# Fitting a nanobody to a greasy patch among acids

How do you cover a patch of phenylalanine, leucine and methionine when glutamates and aspartates lie right beside it? Nonpolar groups favor burial, while charges need water or a polar partner. That is the problem a nanobody faces at this mostly helical site on a putative bacterial PIN-family toxin from a toxin-antitoxin system. All structures and binding effects here are inferred by computation, not observed.

Target sequence: MTIAPKRKPVRVVVDTNVLISAILFGGNPERLLDLAEEGRIQLILSPEIIDEMKGVLMKKFGFDRNMVESVASFVQELSEMVVPSQKLKIIRRDADNRILECAIEGGASCIISGDKRHILPLKEFRGIKILSPSDFLKFMESEV

Starting nanobody: EVQLVESGGGLVQAGGSLRLSCVASGIGKFFRFTAWYRQPPGNERDWVATIYRRYVELADSVKGRFTVSRDNAKNTLYLQMNSLEPEDTATYYCWDAALKIWGQGTLVTVSS

Each step alters the incumbent, the best nanobody so far. Numbering runs sequentially along each chain rather than following an antibody scheme.

## 1. What does Y to H at position 52 do?

Predicted binding is about the same, so tyrosine stays. In the CDR2 loop, Y52 hydrogen-bonds to the backbone of target A22 and rests against I23, L33 and F74. Histidine bonds to the target's I23 backbone instead and keeps most of that packing.

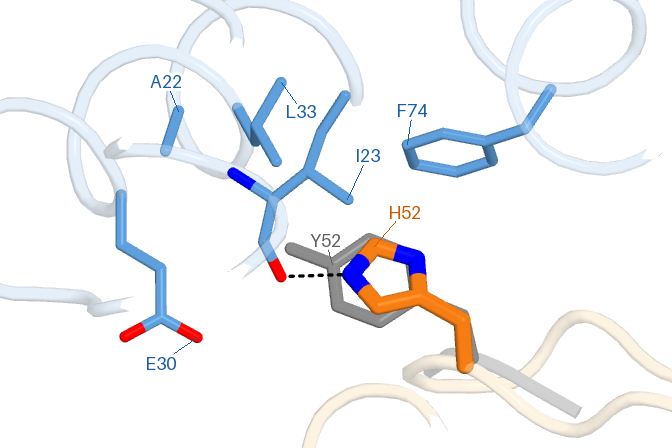
Y (gray) to H (orange) at position 52, with target A22, I23, L33 and F74 in blue. Dashes in these pictures mark polar contacts in a single prediction; the description keeps to bonds found in a majority of the models.

## 2. How does A to R at position 98 fare?

It is expected to enhance affinity and is carried forward. This CDR3 alanine lies against target F25, whereas arginine only grazes target L24, so the contacts do not explain the gain.

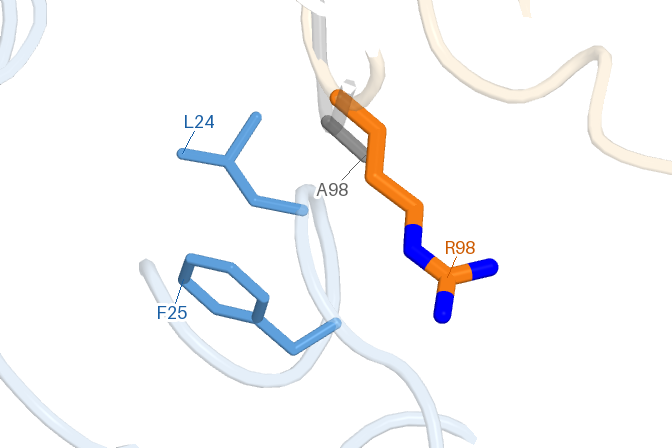
A to R at position 98, beside target L24 and F25.

## 3. What about Y to F at position 52?

Predicted affinity hardly moves, and the incumbent stands. Phenylalanine loses the hydrogen bond to target A22 but retains the nonpolar contacts, suggesting that the hydroxyl is dispensable.

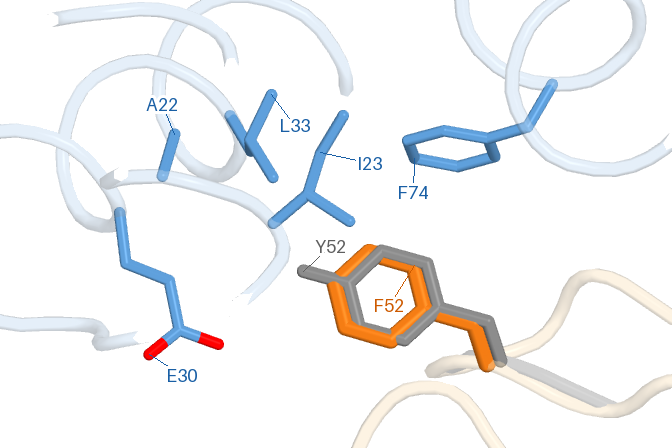
Y to F at position 52, near target A22, I23, L33 and F74.

## 4. What follows from Y to D at position 52?

Predicted binding is far weaker, and tyrosine remains. Aspartate merely brushes target F74 and loses the ring's other contacts. A carboxylate probably suits these greasy neighbors poorly.

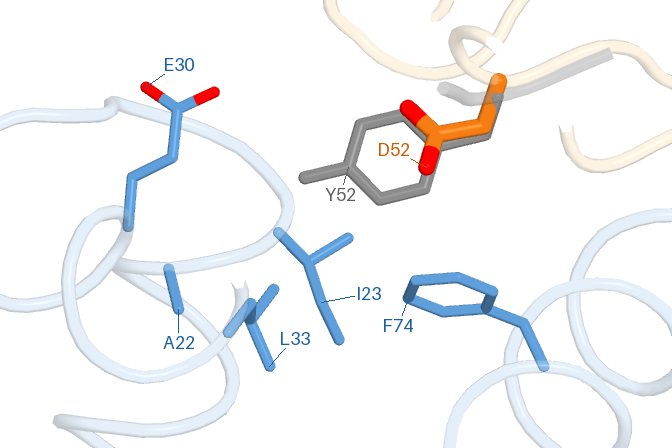
Y to D at position 52, with target I23, E30, L33 and F74.

## 5. What happens with Y to R at position 55?

The substitution underperforms in silico and is dropped. Y55, in CDR2, lies along target S73, F74 and E77. Arginine keeps the F74 contact and forms a salt bridge with E77, which apparently does not make up for the ring.

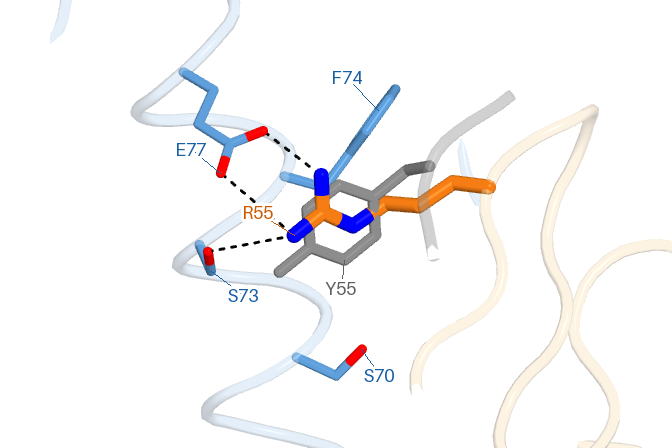
Y to R at position 55, alongside target S73, F74 and E77.

## 6. And Y to D at position 55?

This is predicted to diminish binding sharply and is discarded. Aspartate still meets target F74 but loses S73 and E77, and its charge sits near target E37, where repulsion is likely.

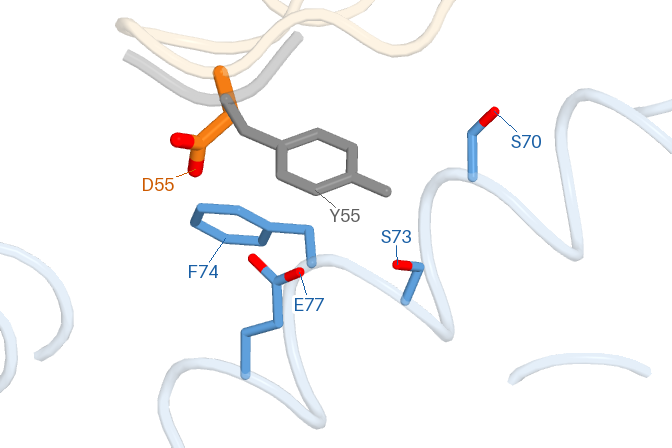
Y to D at position 55, alongside target S73, F74 and E77.

## 7. What comes of Y to G at position 52?

Predicted affinity is much lower, so the incumbent holds. With no side chain, glycine makes no lasting target contact. Binder R54 gains salt bridges to target D34 and E37, but these seem unable to replace the lost packing.

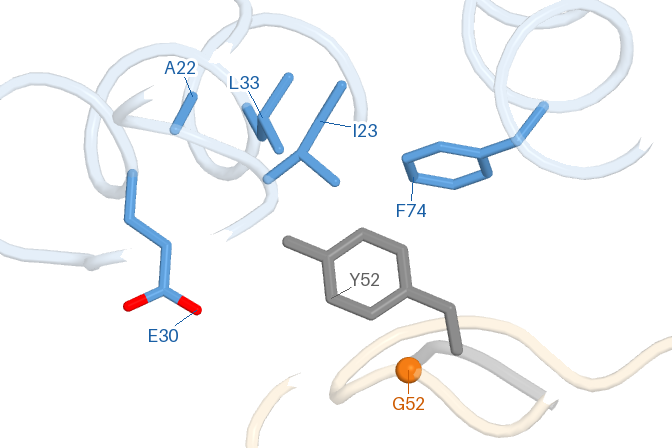
Y to G at position 52, near target A22, I23, L33 and F74.

## 8. How does F to L at position 33 compare?

Leucine outperforms in silico and joins the incumbent. This CDR1 residue keeps target M67 and V71 while trading I23 and S70 for F63. It may fit the nonpolar patch more comfortably, though a new salt bridge from binder R54 to target E37 could also contribute.

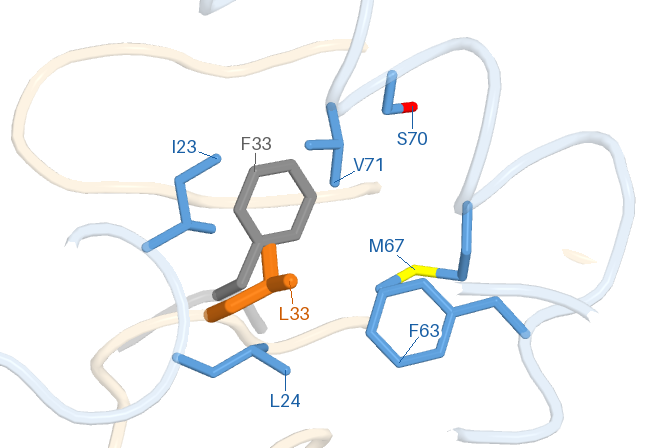
F to L at position 33, among target I23, F63, M67 and V71.

## 9. What does E to M at position 57 change?

Predicted binding is stronger, and methionine is kept. The CDR2 glutamate touches target F74, while methionine spans S70, S73 and F74. A flexible, uncharged chain plausibly covers this helix better and is cheaper to remove from water.

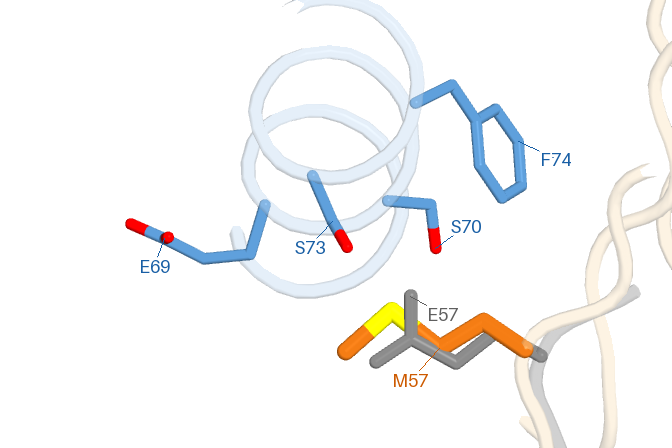
E to M at position 57, beside target S70, S73 and F74.

## 10. Does Y to F at position 55 matter?

Predicted affinity is essentially unchanged, so tyrosine stays. Phenylalanine preserves the contacts with target F74, E77 and L78 but gives up a hydrogen bond to E37, which appears to add little.

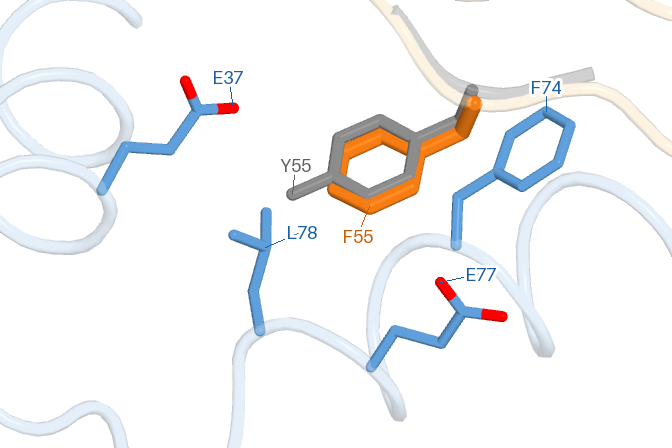
Y to F at position 55, with target E37, F74, E77 and L78.

## 11. What is the effect of A to D at position 35?

It underperforms badly in silico and is rejected. The CDR1 alanine lightly touches target M67. The variant yields no reliable binding geometry, so a poor fit between charge and methionine is only a guess.

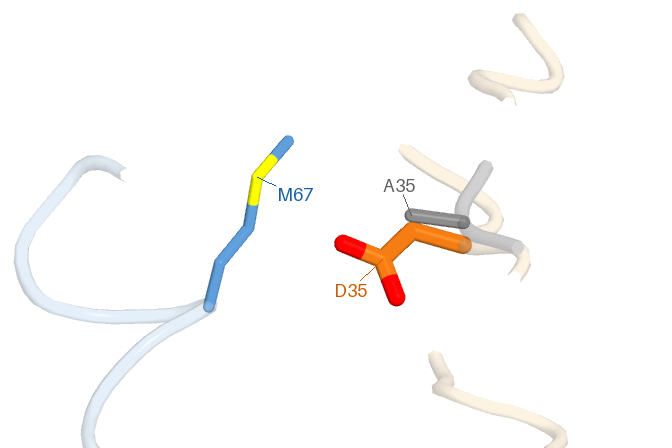
A to D at position 35, with target M67.

## 12. Where does T to E at position 50 lead?

Predicted binding is much weaker, and threonine remains. In CDR2, T50 nestles against target M67, S70 and F74 and hydrogen-bonds to S70. Glutamate bonds to the F74 backbone instead and loses M67. It may be too long and too charged for this spot.

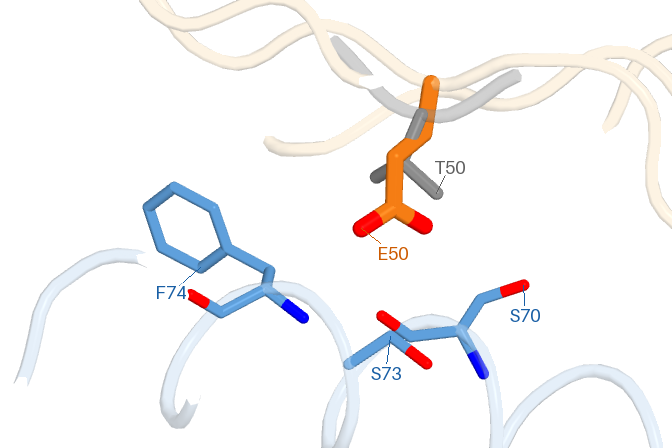
T to E at position 50 near target S70, S73 and F74, with the old binder laid onto the new pose.

## 13. How about Y to I at position 55?

This is expected to reduce affinity greatly and is not kept. Isoleucine retains target F74 but loses E77, L78 and the bond to E37. Since phenylalanine is tolerated, a ring's breadth seems to matter more than greasiness alone.

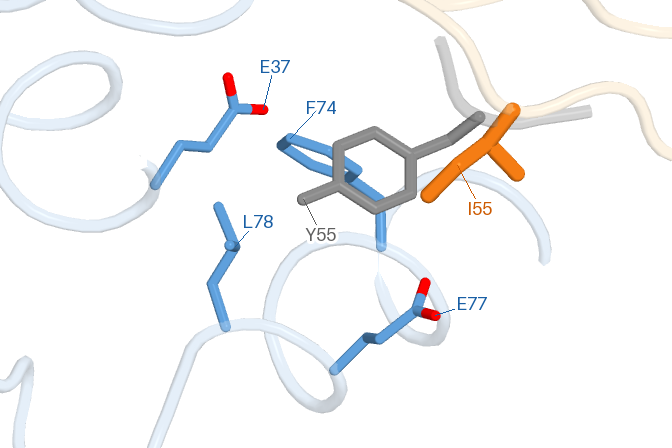
Y to I at position 55, with target E37, F74, E77 and L78.

## 14. What do T to L at position 50, Y to L at position 55 and A to D at position 97 do together?

Predicted affinity is lower, and all three are dropped. The nanobody shifts: its L50 has no stable contact, L55 moves onto target S70, V71 and F74, and D97 exchanges alanine's contact with target F63 for a glancing one with L24. No single substitution can be blamed.

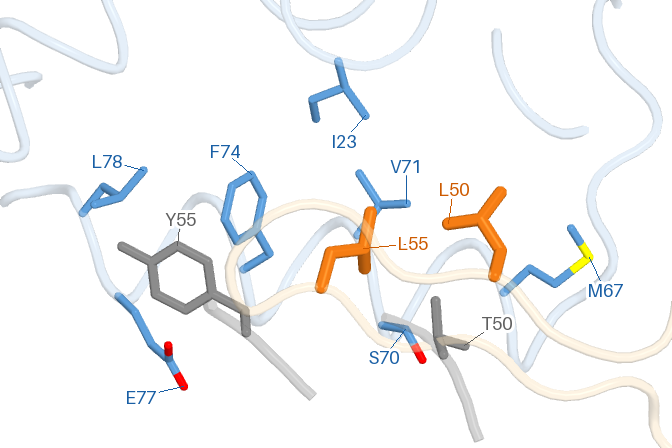
Y to L at position 55 and T to L at position 50, near target M67, S70, V71 and F74.

## 15. What about Y to V at position 52, Y to F at position 55 and K to Q at position 100?

The trio is predicted to boost binding and becomes the incumbent. Binder V52 keeps only target F74, while F55 lies along target S73, F74 and E77. In CDR3, Q100 retains lysine's hydrogen bond to the target F61 backbone but not its packing.

Binder L33 now reaches target I23, and binder R53 reaches target L33, perhaps covering what Y52 vacates. The position 55 substitution is neutral alone in step 10, but the gain cannot be assigned to any one change.

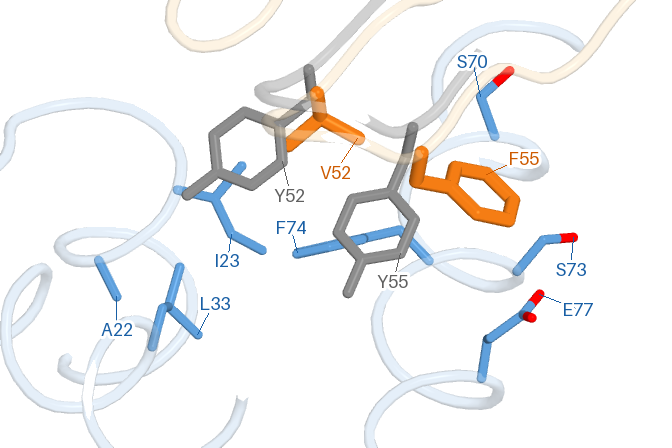
Y to F at position 55 and Y to V at position 52, with target I23, L33, F74 and E77.

## 16. How do F to Q at position 31, R to G at position 32 and R to S at position 98 fare?

Together they underperform in silico and are set aside. In CDR1, R32 contacts target F25 and G26 and forms a salt bridge with E30, whereas glycine only skims I23 and L24. Binder Q31 makes faint contacts where F31 has no steady ones, and S98 keeps target F25. Losing R32 is a plausible cause, though it is not tested alone.

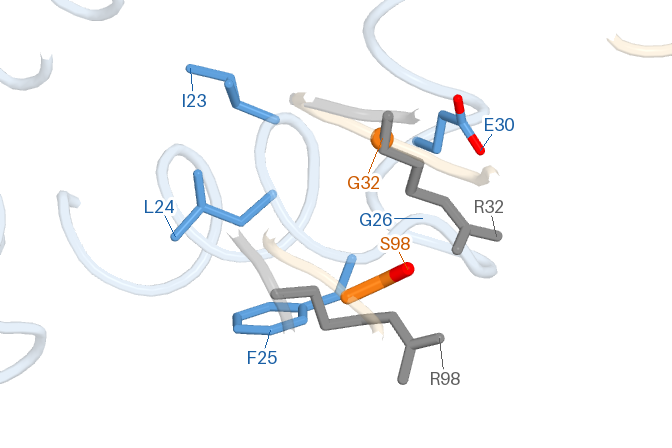
R to G at position 32 and R to S at position 98, near target L24, F25, G26 and E30.

## 17. What results from L to I at position 33, T to S at position 50 and F to S at position 55?

Predicted binding is weaker, leaving the incumbent in place. Binder I33 loses target F63, M67 and V71, and S55 keeps only target F74, although S50 preserves the hydrogen bond to target S70. The combined loss of packing may be responsible.

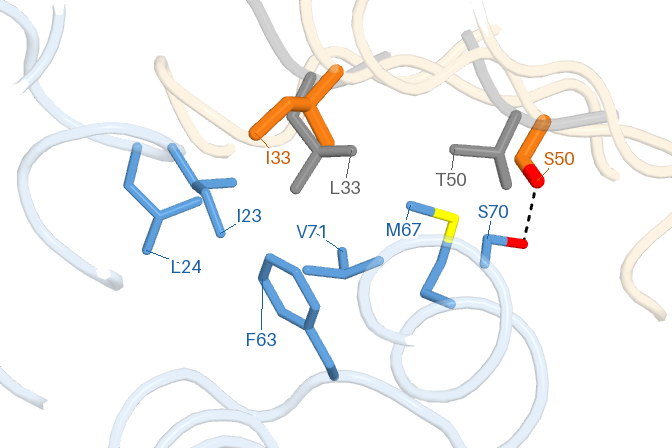
L to I at position 33 and T to S at position 50, among target I23, F63, M67 and S70.

## 18. Does R to E at position 98 make a difference?

The two perform about equally in silico, so arginine stays. Both touch target F25, and glutamate adds L24. This argues against positive charge as the reason for the gain in step 2.

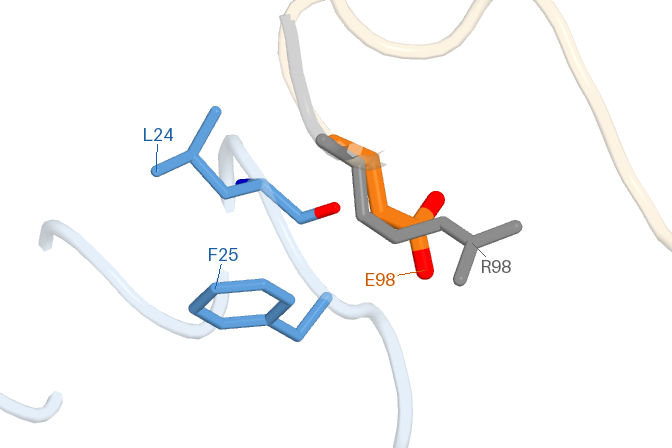
R to E at position 98, beside target L24 and F25.

## What does this target want from a binder?

The best design comes from step 15, and its predicted binding is far stronger than the starting nanobody's, with a confidently modelled interface. Its new residues are L33, V52, F55, M57, R98 and Q100.

Final sequence: EVQLVESGGGLVQAGGSLRLSCVASGIGKFFRLTAWYRQPPGNERDWVATIVRRFVMLADSVKGRFTVSRDNAKNTLYLQMNSLEPEDTATYYCWDARLQIWGQGTLVTVSS

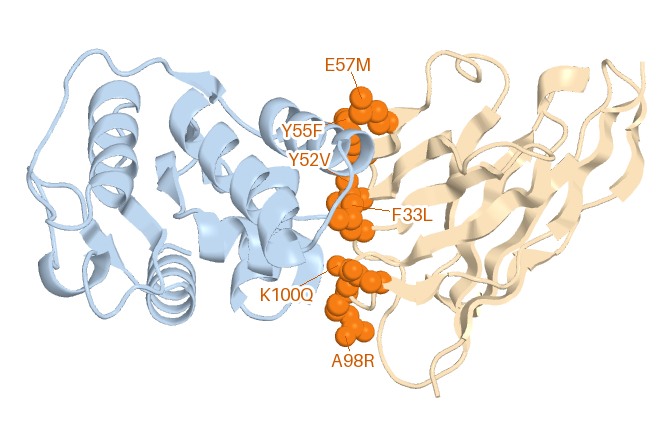
The final complex, with the target pale blue, the binder pale orange and the substituted side chains as orange spheres.

The predictions favor a largely nonpolar core: leucine at binder position 33 against target F63, M67 and V71, an aromatic ring at 55 along target F74 and E77, and methionine at 57 by target S70. Position 52 accepts a ring, or valine alongside the other step 15 substitutions, each staying in contact with target F74. Small residues suit positions 35 and 50, with a hydroxyl at 50 bonding to target S70.

Around that core, the favored design pairs binder R32 and R53 with target E30, D34 and E37, while position 98 takes a long side chain of either charge. The predictions argue against acidic residues at 35, 50, 52 and 55, against glycine at 52, and against giving up the ring at 55.